# Problems in Binding a DUF3024 Domain-Containing Protein

Target, DUF3024 domain-containing protein from Gammaproteobacteria: MSQYTFPVTPQLNAISEFLSEAHARIQQNFTTINPVVGINQQMRASGIPADVITIDCLTSNRRILIILHDSTPDVARYQFGKRDRDPEKAYREIALNALTADQLYQWMGEYFSE

Starting binder, a nanobody and the first incumbent: QVQLQESGGGLVQPGGSLRLSCAASGRTSRSDAMSWFRQAPGKEREFVAVAISALSLTFYADSVQGRFTVSRDDAKNTVYLQMNSLKPEDTAVYYCAILLSRYFNLRLQYWGQGTQVTVSS

Predicted structure:
């Protein structure tokens, strides 16, 4: 078996489950929003103990960026931005236990419909 | 291509302070992750700190939290590591690294040559 894999942290696992639920609900309730979820572990591959989640709306070119760092396992850091430019504003924080499927659904429905 | 040059290492007594600098040349972005790692003799290289200017974001290893501060001067393409309350366990070669990013599409990582920090009586 020749492919590197990195363990999925409890934080990443929890968010991934909520994202799957939220994504399905978005697809049921919206016809023009088709978010694409990406999990990027290249920071971890580079030795930085963090994972990045991107939620992209290709039609609006908008992106929700979420960063999970091992040293702050009860906090997610996020920003609402665009796919084609660096963020212009500082990150915001949310308690991990508040980043539920409902919260993610609300973020996607509101930000990608603007 | 990006080249990194560390400076500021040296010999210091326990409880002392040092400030490391790492200047980057080449094309960089405020969304790049500029990091410090360290490697003590006989140990694997370990993460110390990271700064991402575009997010005003810094992270630290638990072992240095509260004692070390990472910062960036984007005008000079330089990352700093202020190390306070140094302990013998902090003795290591400190490496600067940059993980290039464009719109958070992470690309390539580059390393500096390292600078020695020795904390000893």
């Amino acid at each position: 078996m020749s492919q590197y894999t990195f363990p999925v942290t409890p934080q990443l696992n929890a968010i991934s489950e909520f994202l799957s639920e939220a994504h399905a609900r978005i697809q049921q309730n919206f016809t023009t929003i088709n978010p694409v979820v990406g999990i990027n572990q290249q920071m971890r591959a580079s030795g930085i103990p963090a994972d990045v989640i991107t939620i992209d709306c290709l039609t609006s070119n908008r992106r929700i960026l979420i960063i999970l760092h091992d040293s702050t396992p009860d906090v997610a850091r996020y920003q609402f931005g665009k796919r084609d430019r660096d963020p212009e504003k500082a990150y915001r924080e949310i308690a991990l236990n508040a980043l539920t499927a409902d919260q993610l659904y609300q973020w996607m429905g509101e930000y990608f419909s603007e | 291509q990006v080249q990194l040059q560390e400076s500021g290492g040296g010999l210091v007594q326990p409880g002392g302070s040092l400030r490391l600098s790492c200047a980057a040349s080449g094309r960089t972005s405020r969304s790049d992750a500029m990091s410090w790692f360290r490697q003590a003799p006989g140990k694997e290289r370990e993460f110390v700190a990271v700064a991402i200017s575009a997010l005003s974001l810094t992270f630290y290893a638990d072992s240095v939290q509260g004692r070390f501060t990472v910062s960036r001067d984007d005008a000079k393409n330089t990352v700093y590591l202020q190390m306070n309350s140094l302990k013998p366990e902090d003795t290591a070669v400190y490496y600067c690294a940059i993980l290039l990013s464009r719109y958070f599409n992470l690309r390539l990582q580059y390393w500096g040559q390292g600078t020695q920090v020795t904390v000893s009586s």

Every structure here, and every verdict on binding, is computed rather than measured in a laboratory. Residues are numbered sequentially along each chain.

## CDR1, CDR3 and the acidic loop

### Round 1

Two changes are made to the incumbent: S31T in CDR1 and Y103F in CDR3. Is binding to the target preserved in the S31T, Y103F variant?

Prediction: Yes, essentially preserved, so the incumbent stays. Ser31 hydrogen-bonds to the target's Asp86, and Thr31 does not. Tyr103's side chain gives up its hydrogen bond to the backbone of the target's Asp84, but Phe103 still lies against Asp84 and Arg85 and now reaches Asp86. Ser29 also loses its bond to Asp86. New apolar contacts elsewhere, such as the binder's Ile52 with the target's Met43, may offset these losses.

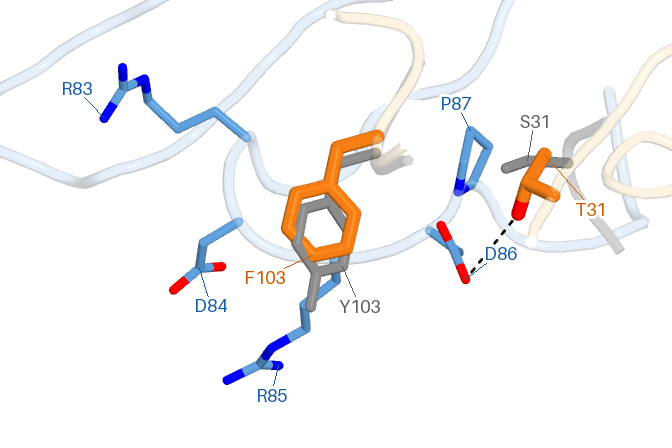
Y103F and S31T near the target's Arg83, Asp84, Arg85, Asp86 and Pro87, with the old side chains gray, the new ones orange and the target's residues blue. The close-ups each come from a single predicted structure, whose polar contacts are dashed; the text counts only contacts that most of the models share.

### Round 2

Y103F returns, now joined by R107G, also in CDR3. Rate Y103F with R107G: helps, hurts, or neutral?

Prediction: Helps. The pair becomes the incumbent. Phe103 keeps its backbone hydrogen bond to the target's Arg63 and its contact with Asp84 and Arg85, and adds Asp86 to that surface. It loses the backbone bond to Asp86 and the side-chain bond to Asp84. Position 107 only grazes the target's Gln42, before and after. These contacts don't show where the gain comes from, and the two changes can't be separated.

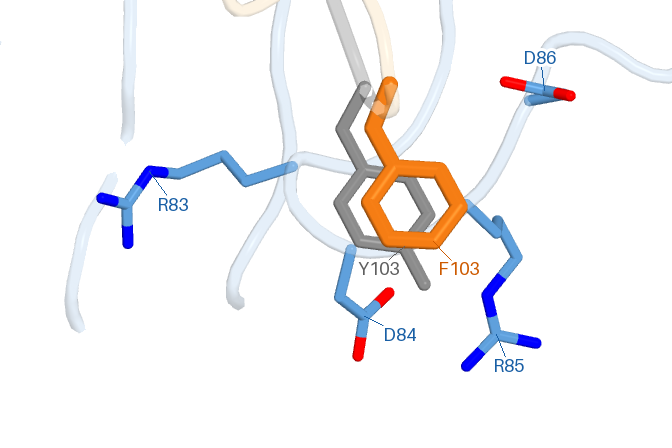
Y103F with the target's Arg83, Asp84, Arg85 and Asp86.

### Round 3

Assume R30H and A33V in CDR1, and L108D in CDR3, were introduced together. Is binding to the target predicted to drop?

Prediction: No, it's predicted to rise, and all three changes are carried forward. Arg30 has no lasting contact, while His30 lightly meets the target's Asp86. Ala33 only brushes Ile48, but Val33 settles against Met43. Position 108 stays clear of the target throughout. Nearby, the binder's Ile52 gains Met43 and Leu55 gains Ile67, though Leu55 loses a backbone bond to Tyr91. The extra apolar contact probably helps, but no single change can claim the credit.

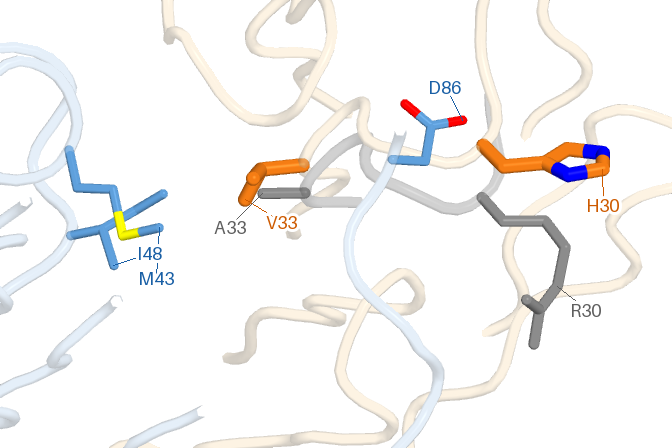
A33V and R30H with the target's Met43, Ile48 and Asp86.

## Along CDR3, with CDR1 and CDR2 beside it

### Round 4

Three neighbors in CDR3 change at once: N105D, L106I and G107R. Does this set cost us anything in binding to the target?

Prediction: Yes, binding is lost, and the incumbent stays. Asn105 hydrogen-bonds to the target's Arg63; Asp105 makes no lasting contact, despite carrying the opposite charge. Ile106 keeps Leu106's contact with Gln42 and Met43 and adds a backbone bond to Gln42. Arg107 loses even the faint touch Gly107 had on Gln42. The missing bond to Arg63 is a likely contributor, though the three changes came together.

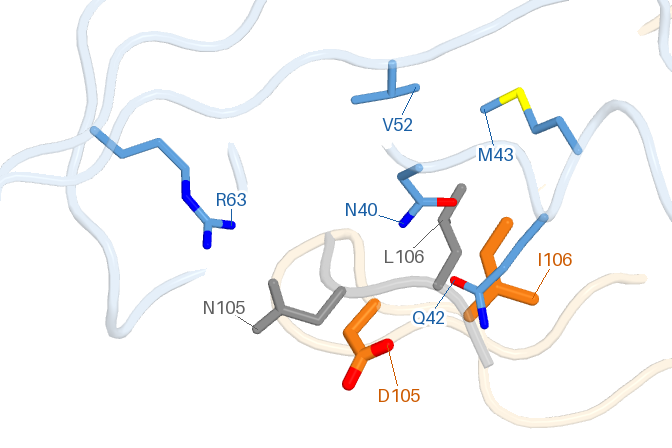
L106I and N105D with the target's Asn40, Gln42, Met43, Val52 and Arg63.

### Round 5

S53V alters CDR2 while F103P alters CDR3. How would S53V with F103P change the interaction with the target?

Prediction: It would weaken it greatly, so neither change is kept. Phe103 lies across the target's Asp84, Arg85 and Asp86, with backbone bonds to Arg63 and Asp86. Pro103 keeps only a light touch on the two aspartates. Val53 loses Ser53's slight contact with Lys89, and the binder's Asp74 loses its salt bridge to that same lysine. The loss of the aromatic ring at 103 is a plausible main cause.

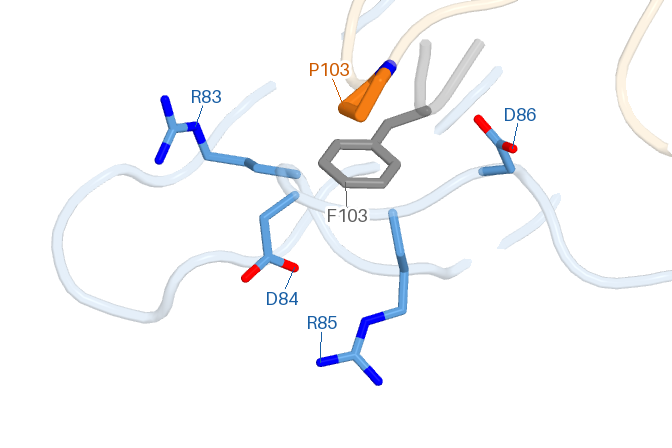
F103P with the target's Arg83, Asp84, Arg85 and Asp86.

### Round 6

V33G strips a side chain from CDR1, and S53Y enlarges one in CDR2. Is binding to the target preserved in the V33G, S53Y variant?

Prediction: No, it's greatly reduced, and the incumbent stands. Val33's contact with the target's Met43 disappears with Gly33. Tyr53 does gain a hydrogen bond to Lys89 and lies against it, where Ser53 hardly reached. But Asp74 loses its salt bridge to Lys89, and Asn105 its bond to Arg63. The new contacts at Lys89 apparently don't repay those losses.

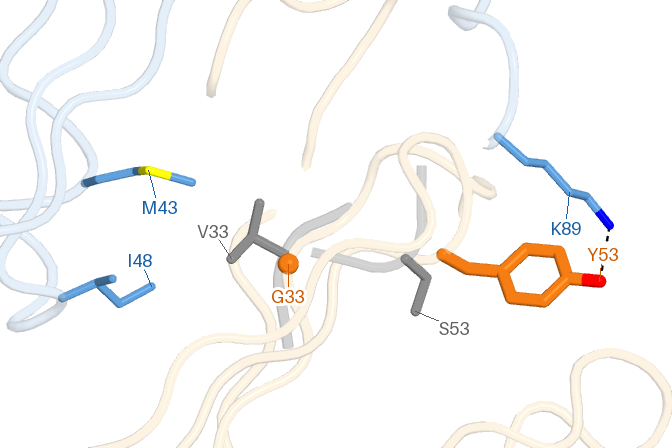
V33G and S53Y with the target's Met43, Ile48 and Lys89.

### Round 7

Rate F59V in CDR2 with F103R in CDR3: helps, hurts, or neutral?

Prediction: Hurts, and badly; the incumbent is unchanged. Phe59 rests on the target's His69 and Arg77, and the smaller Val59 keeps only His69. Arg103 retains the backbone bonds to Arg63 and Asp86, gains a side-chain bond to the backbone of Asp84, and still lies against Asp84 and Arg85. With so much retained, the contacts explain only part of the fall. Placing another positive charge near Arg63 and Arg85 may contribute.

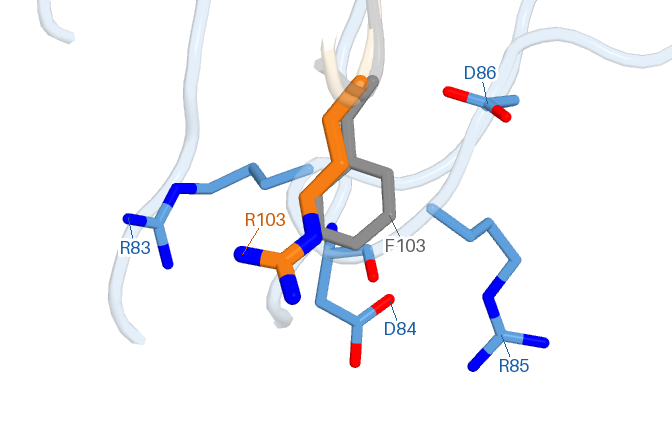
F103R with the target's Arg83, Asp84, Arg85 and Asp86.

## The apolar surface under CDR2 and CDR3

### Round 8

Assume F104V and N105S, adjacent in CDR3, were introduced. Is binding to the target predicted to drop?

Prediction: Yes, predicted to drop, and the incumbent stays. Phe104 covers the target's Met43, Val52, Leu65, Ile67 and Pro87; Val104 covers only Leu65 and Pro87. Ser105 loses Asn105's hydrogen bond to Arg63. The binder's Leu55 also withdraws from Leu65 and Ile67. A smaller side chain at 104 probably leaves apolar surface uncovered, though the change at 105 may share the blame.

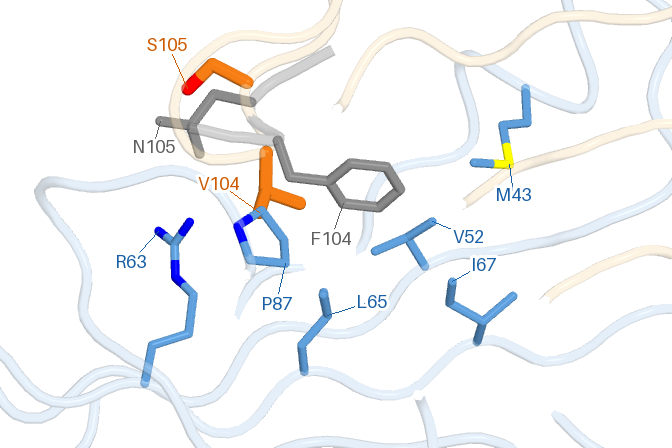
F104V and N105S with the target's Met43, Val52, Arg63, Leu65, Ile67 and Pro87.

### Round 9

L55R puts a charge in CDR2, and F103E puts one in CDR3. Does this pair cost us anything in binding to the target?

Prediction: Yes, a great deal of binding is lost, and neither change is kept. Leu55 nestles among the target's Leu65, Ile67, Gln79 and Pro87; Arg55 leaves them for a faint touch on Lys89. Glu103 keeps none of Phe103's contacts. Ser29 regains a bond to Asp86, which is small compensation. Charged side chains are likely poor substitutes for apolar ones at these two sites.

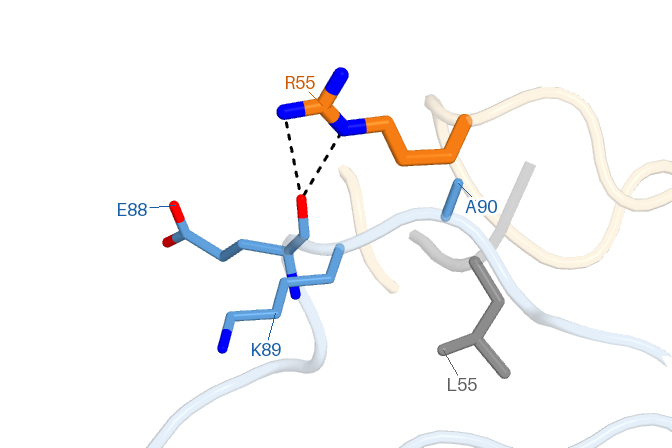
L55R with the target's Glu88, Lys89 and Ala90, the old binder laid onto the new pose.

### Round 10

L55K in CDR2 is combined with L99Y and G107F in CDR3. How would this set change the interaction with the target?

Prediction: It would weaken it, and the incumbent stays. Lys55 keeps none of Leu55's contacts with the target's Leu65, Ile67, Gln79 and Pro87. Tyr99 holds on to Gln42 and gains Ser46 but loses Met43. Phe107 makes no lasting contact, and Asn105 loses its bond to Arg63. His30 gains a bond to the backbone of Pro87. A charged lysine probably can't replace Leu55's apolar contact, but the three changes remain entangled.

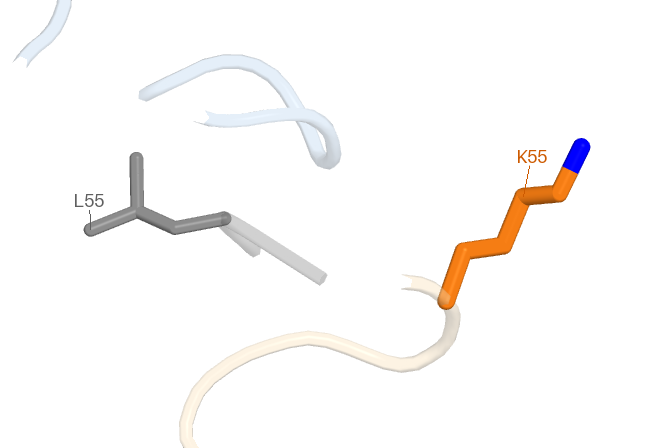
L55K, the old binder laid onto the new pose, with no target residue close enough to be drawn.

## Back to the acidic loop, and across CDR2

### Round 11

S53G trims CDR2, and F103Y restores the starting residue in CDR3. Is binding to the target preserved in the S53G, F103Y variant?

Prediction: Yes, essentially preserved, so the incumbent stays. Tyr103 repeats Phe103's contacts: backbone bonds to the target's Arg63 and Asp86, and a surface shared with Asp84, Arg85 and Asp86. Gly53 touches Lys89 as lightly as Ser53 did. The aromatic ring at 103 seems to matter more than the hydroxyl.

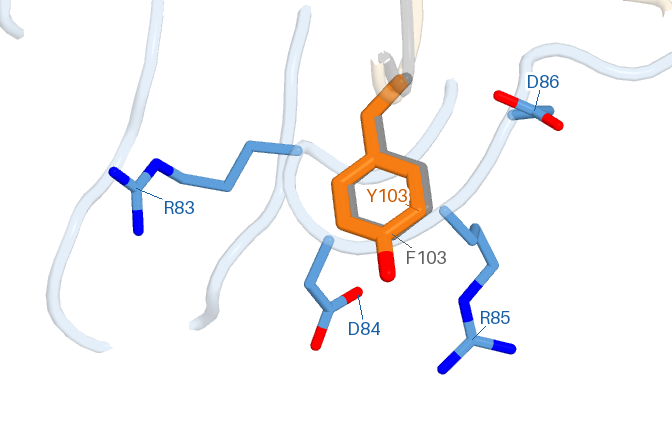
F103Y with the target's Arg83, Asp84, Arg85 and Asp86.

### Round 12

Rate V50H in CDR2 with F103H in CDR3: helps, hurts, or neutral?

Prediction: Hurts, by a large margin; the incumbent holds. His50 stays against the target's Ile48 and gains a hydrogen bond to His69. His103 keeps Asp84, Arg85 and a backbone bond to Asp86, but loses the backbone bond to Arg63. Meanwhile, the binder's Val33 and Ile52 both leave Met43, and Phe47 leaves Ile48. More polar rings may suit these sites poorly, even where they form new bonds.

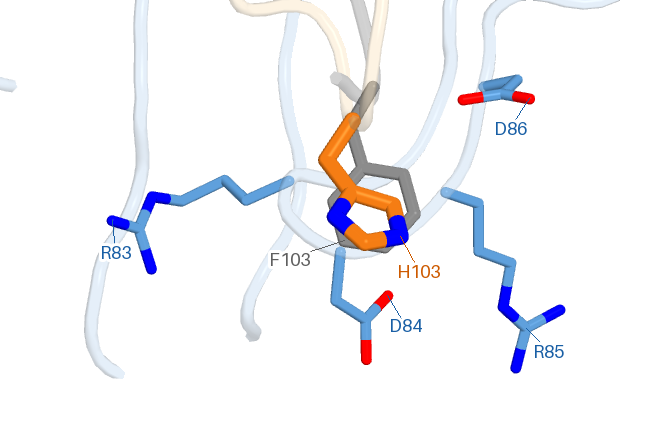
F103H with the target's Arg83, Asp84, Arg85 and Asp86.

### Round 13

Assume S31R and S35N, both in CDR1, were introduced. Is binding to the target predicted to drop?

Prediction: Yes, predicted to drop sharply, and the incumbent stays. This is surprising, because Arg31 replaces Ser31's hydrogen bond to the target's Asp86 with a salt bridge and broader contact. Asn35 still meets Ile48, as Ser35 did. The only listed loss is Leu55's contact with Gln79. The contacts don't explain the result.

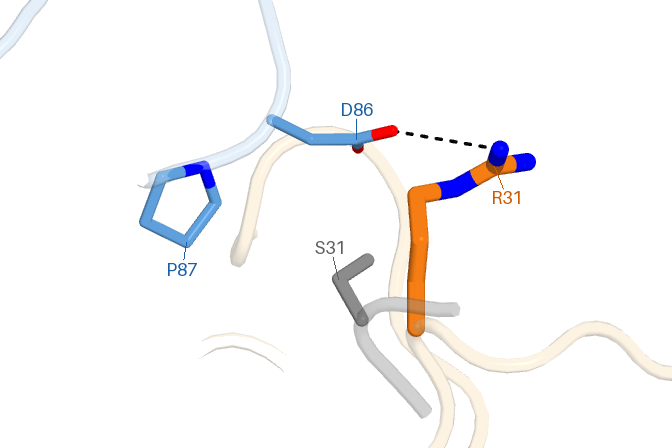
S31R with the target's Asp86 and Pro87.

### Round 14

L57F and F59L rearrange apolar side chains in CDR2. Does this pair cost us anything in binding to the target?

Prediction: Yes, binding is lost, and the incumbent is kept. Phe57 keeps Leu57's contacts with the target's Arg77 and Tyr91 and adds Ile67. Leu59 keeps His69 but gives up Arg77. Next door, Leu55 loses Leu65 and Ile67, and Ala54 loses Pro87. The weakened apolar contact around Leu55 probably outweighs what Phe57 gains.

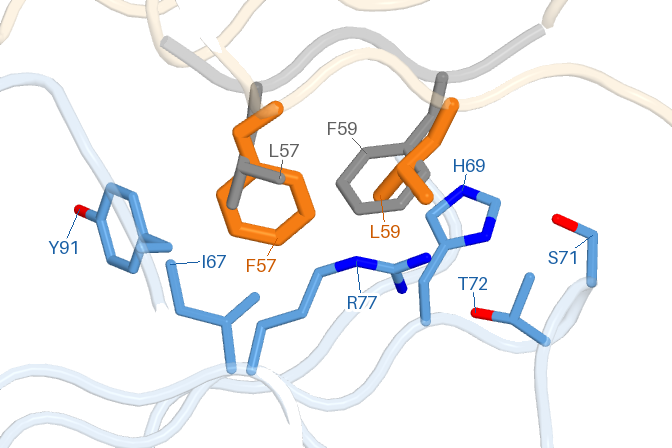
L57F and F59L with the target's Ile67, His69, Ser71, Thr72, Arg77 and Tyr91.

## The helix face, and the acidic loop once more

### Round 15

L99I and Q109N both fall in CDR3. How would L99I with Q109N change the interaction with the target?

Prediction: It would strengthen it, and the pair becomes the incumbent. Ile99 keeps Leu99's contact with the target's Gln42 and Met43 and adds Ser46. Asn109 still lies against Ser46 but loses Gln109's hydrogen bond to it, and Val33 leaves Met43. The wider reach of Ile99 may help, but with losses alongside, the contacts explain the gain only in part.

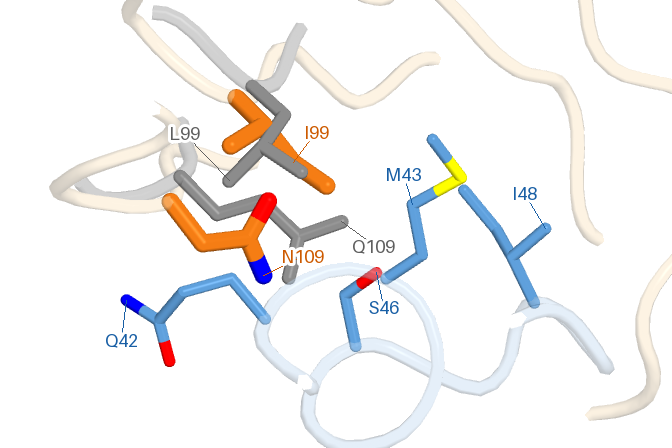
L99I and Q109N with the target's Gln42, Met43, Ser46 and Ile48.

### Round 16

A54W enlarges CDR2, and F103D alters CDR3. Is binding to the target preserved in the A54W, F103D variant?

Prediction: No, it's greatly reduced, and the incumbent stays. Trp54 meets the target's Pro87, just as Ala54 did. Asp103 keeps the backbone bond to Arg63 but loses Phe103's contact with Asp84, Arg85 and Asp86. Leu55 also leaves Leu65 and Pro87. A negative charge near two aspartates is likely unfavorable.

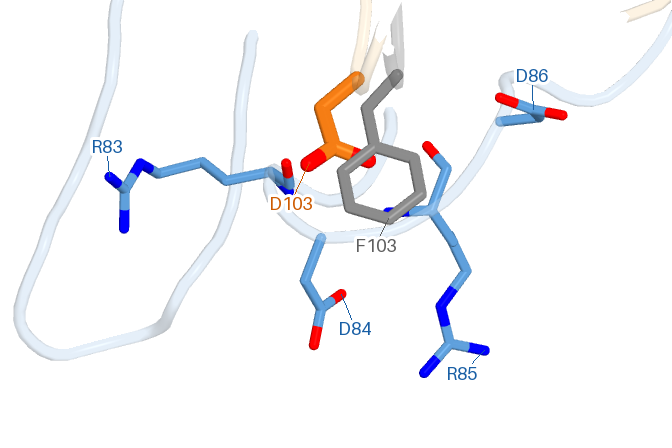
F103D with the target's Arg83, Asp84, Arg85 and Asp86.

## The whole interface

The best design overall is the one from round 15, predicted to bind far better than the start. It carries R30H, A33V, L99I, Y103F, R107G, L108D and Q109N.

Final binder: QVQLQESGGGLVQPGGSLRLSCAASGRTSHSDVMSWFRQAPGKEREFVAVAISALSLTFYADSVQGRFTVSRDDAKNTVYLQMNSLKPEDTAVYYCAIILSRFFNLGDNYWGQGTQVTVSS

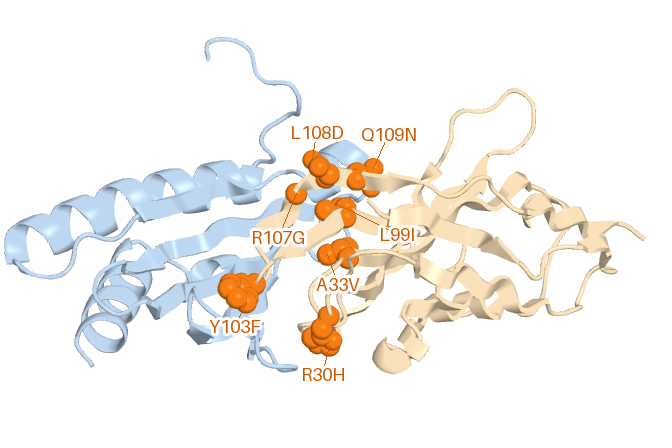
The whole final complex, target pale blue and binder pale orange, with the side chains that differ from the start as orange spheres.

## What this target wants from a binder

The predictions favor an aromatic side chain at 103, against the target's Asp84 to Asp86. Phe and Tyr both serve; Pro, Arg, Glu, His and Asp all appear in pairs that fall far behind, though never alone.

At 55 they favor apolar Leu among Leu65, Ile67, Gln79 and Pro87, and both charged replacements sit in weaker sets. Large Phe104 covers the same region, and Phe59 reaches His69 and Arg77; the smaller residues tried at either site came in losing pairs. Asn105 suits Arg63, a bond that neither Asp nor Ser keeps.

Facing the helix, Ile99 is favored near Gln42, Met43 and Ser46, but its gain is shared with Q109N. Val33 is a reasonable choice, though its contact with Met43 comes and goes.

Avoid charges at 55 and 103, and be wary of bulk at 53, where Gly is tolerated but Val and Tyr come in losing pairs. An added salt bridge is no guarantee either: Arg31 gains one with Asp86, yet its pair is predicted to bind far less well.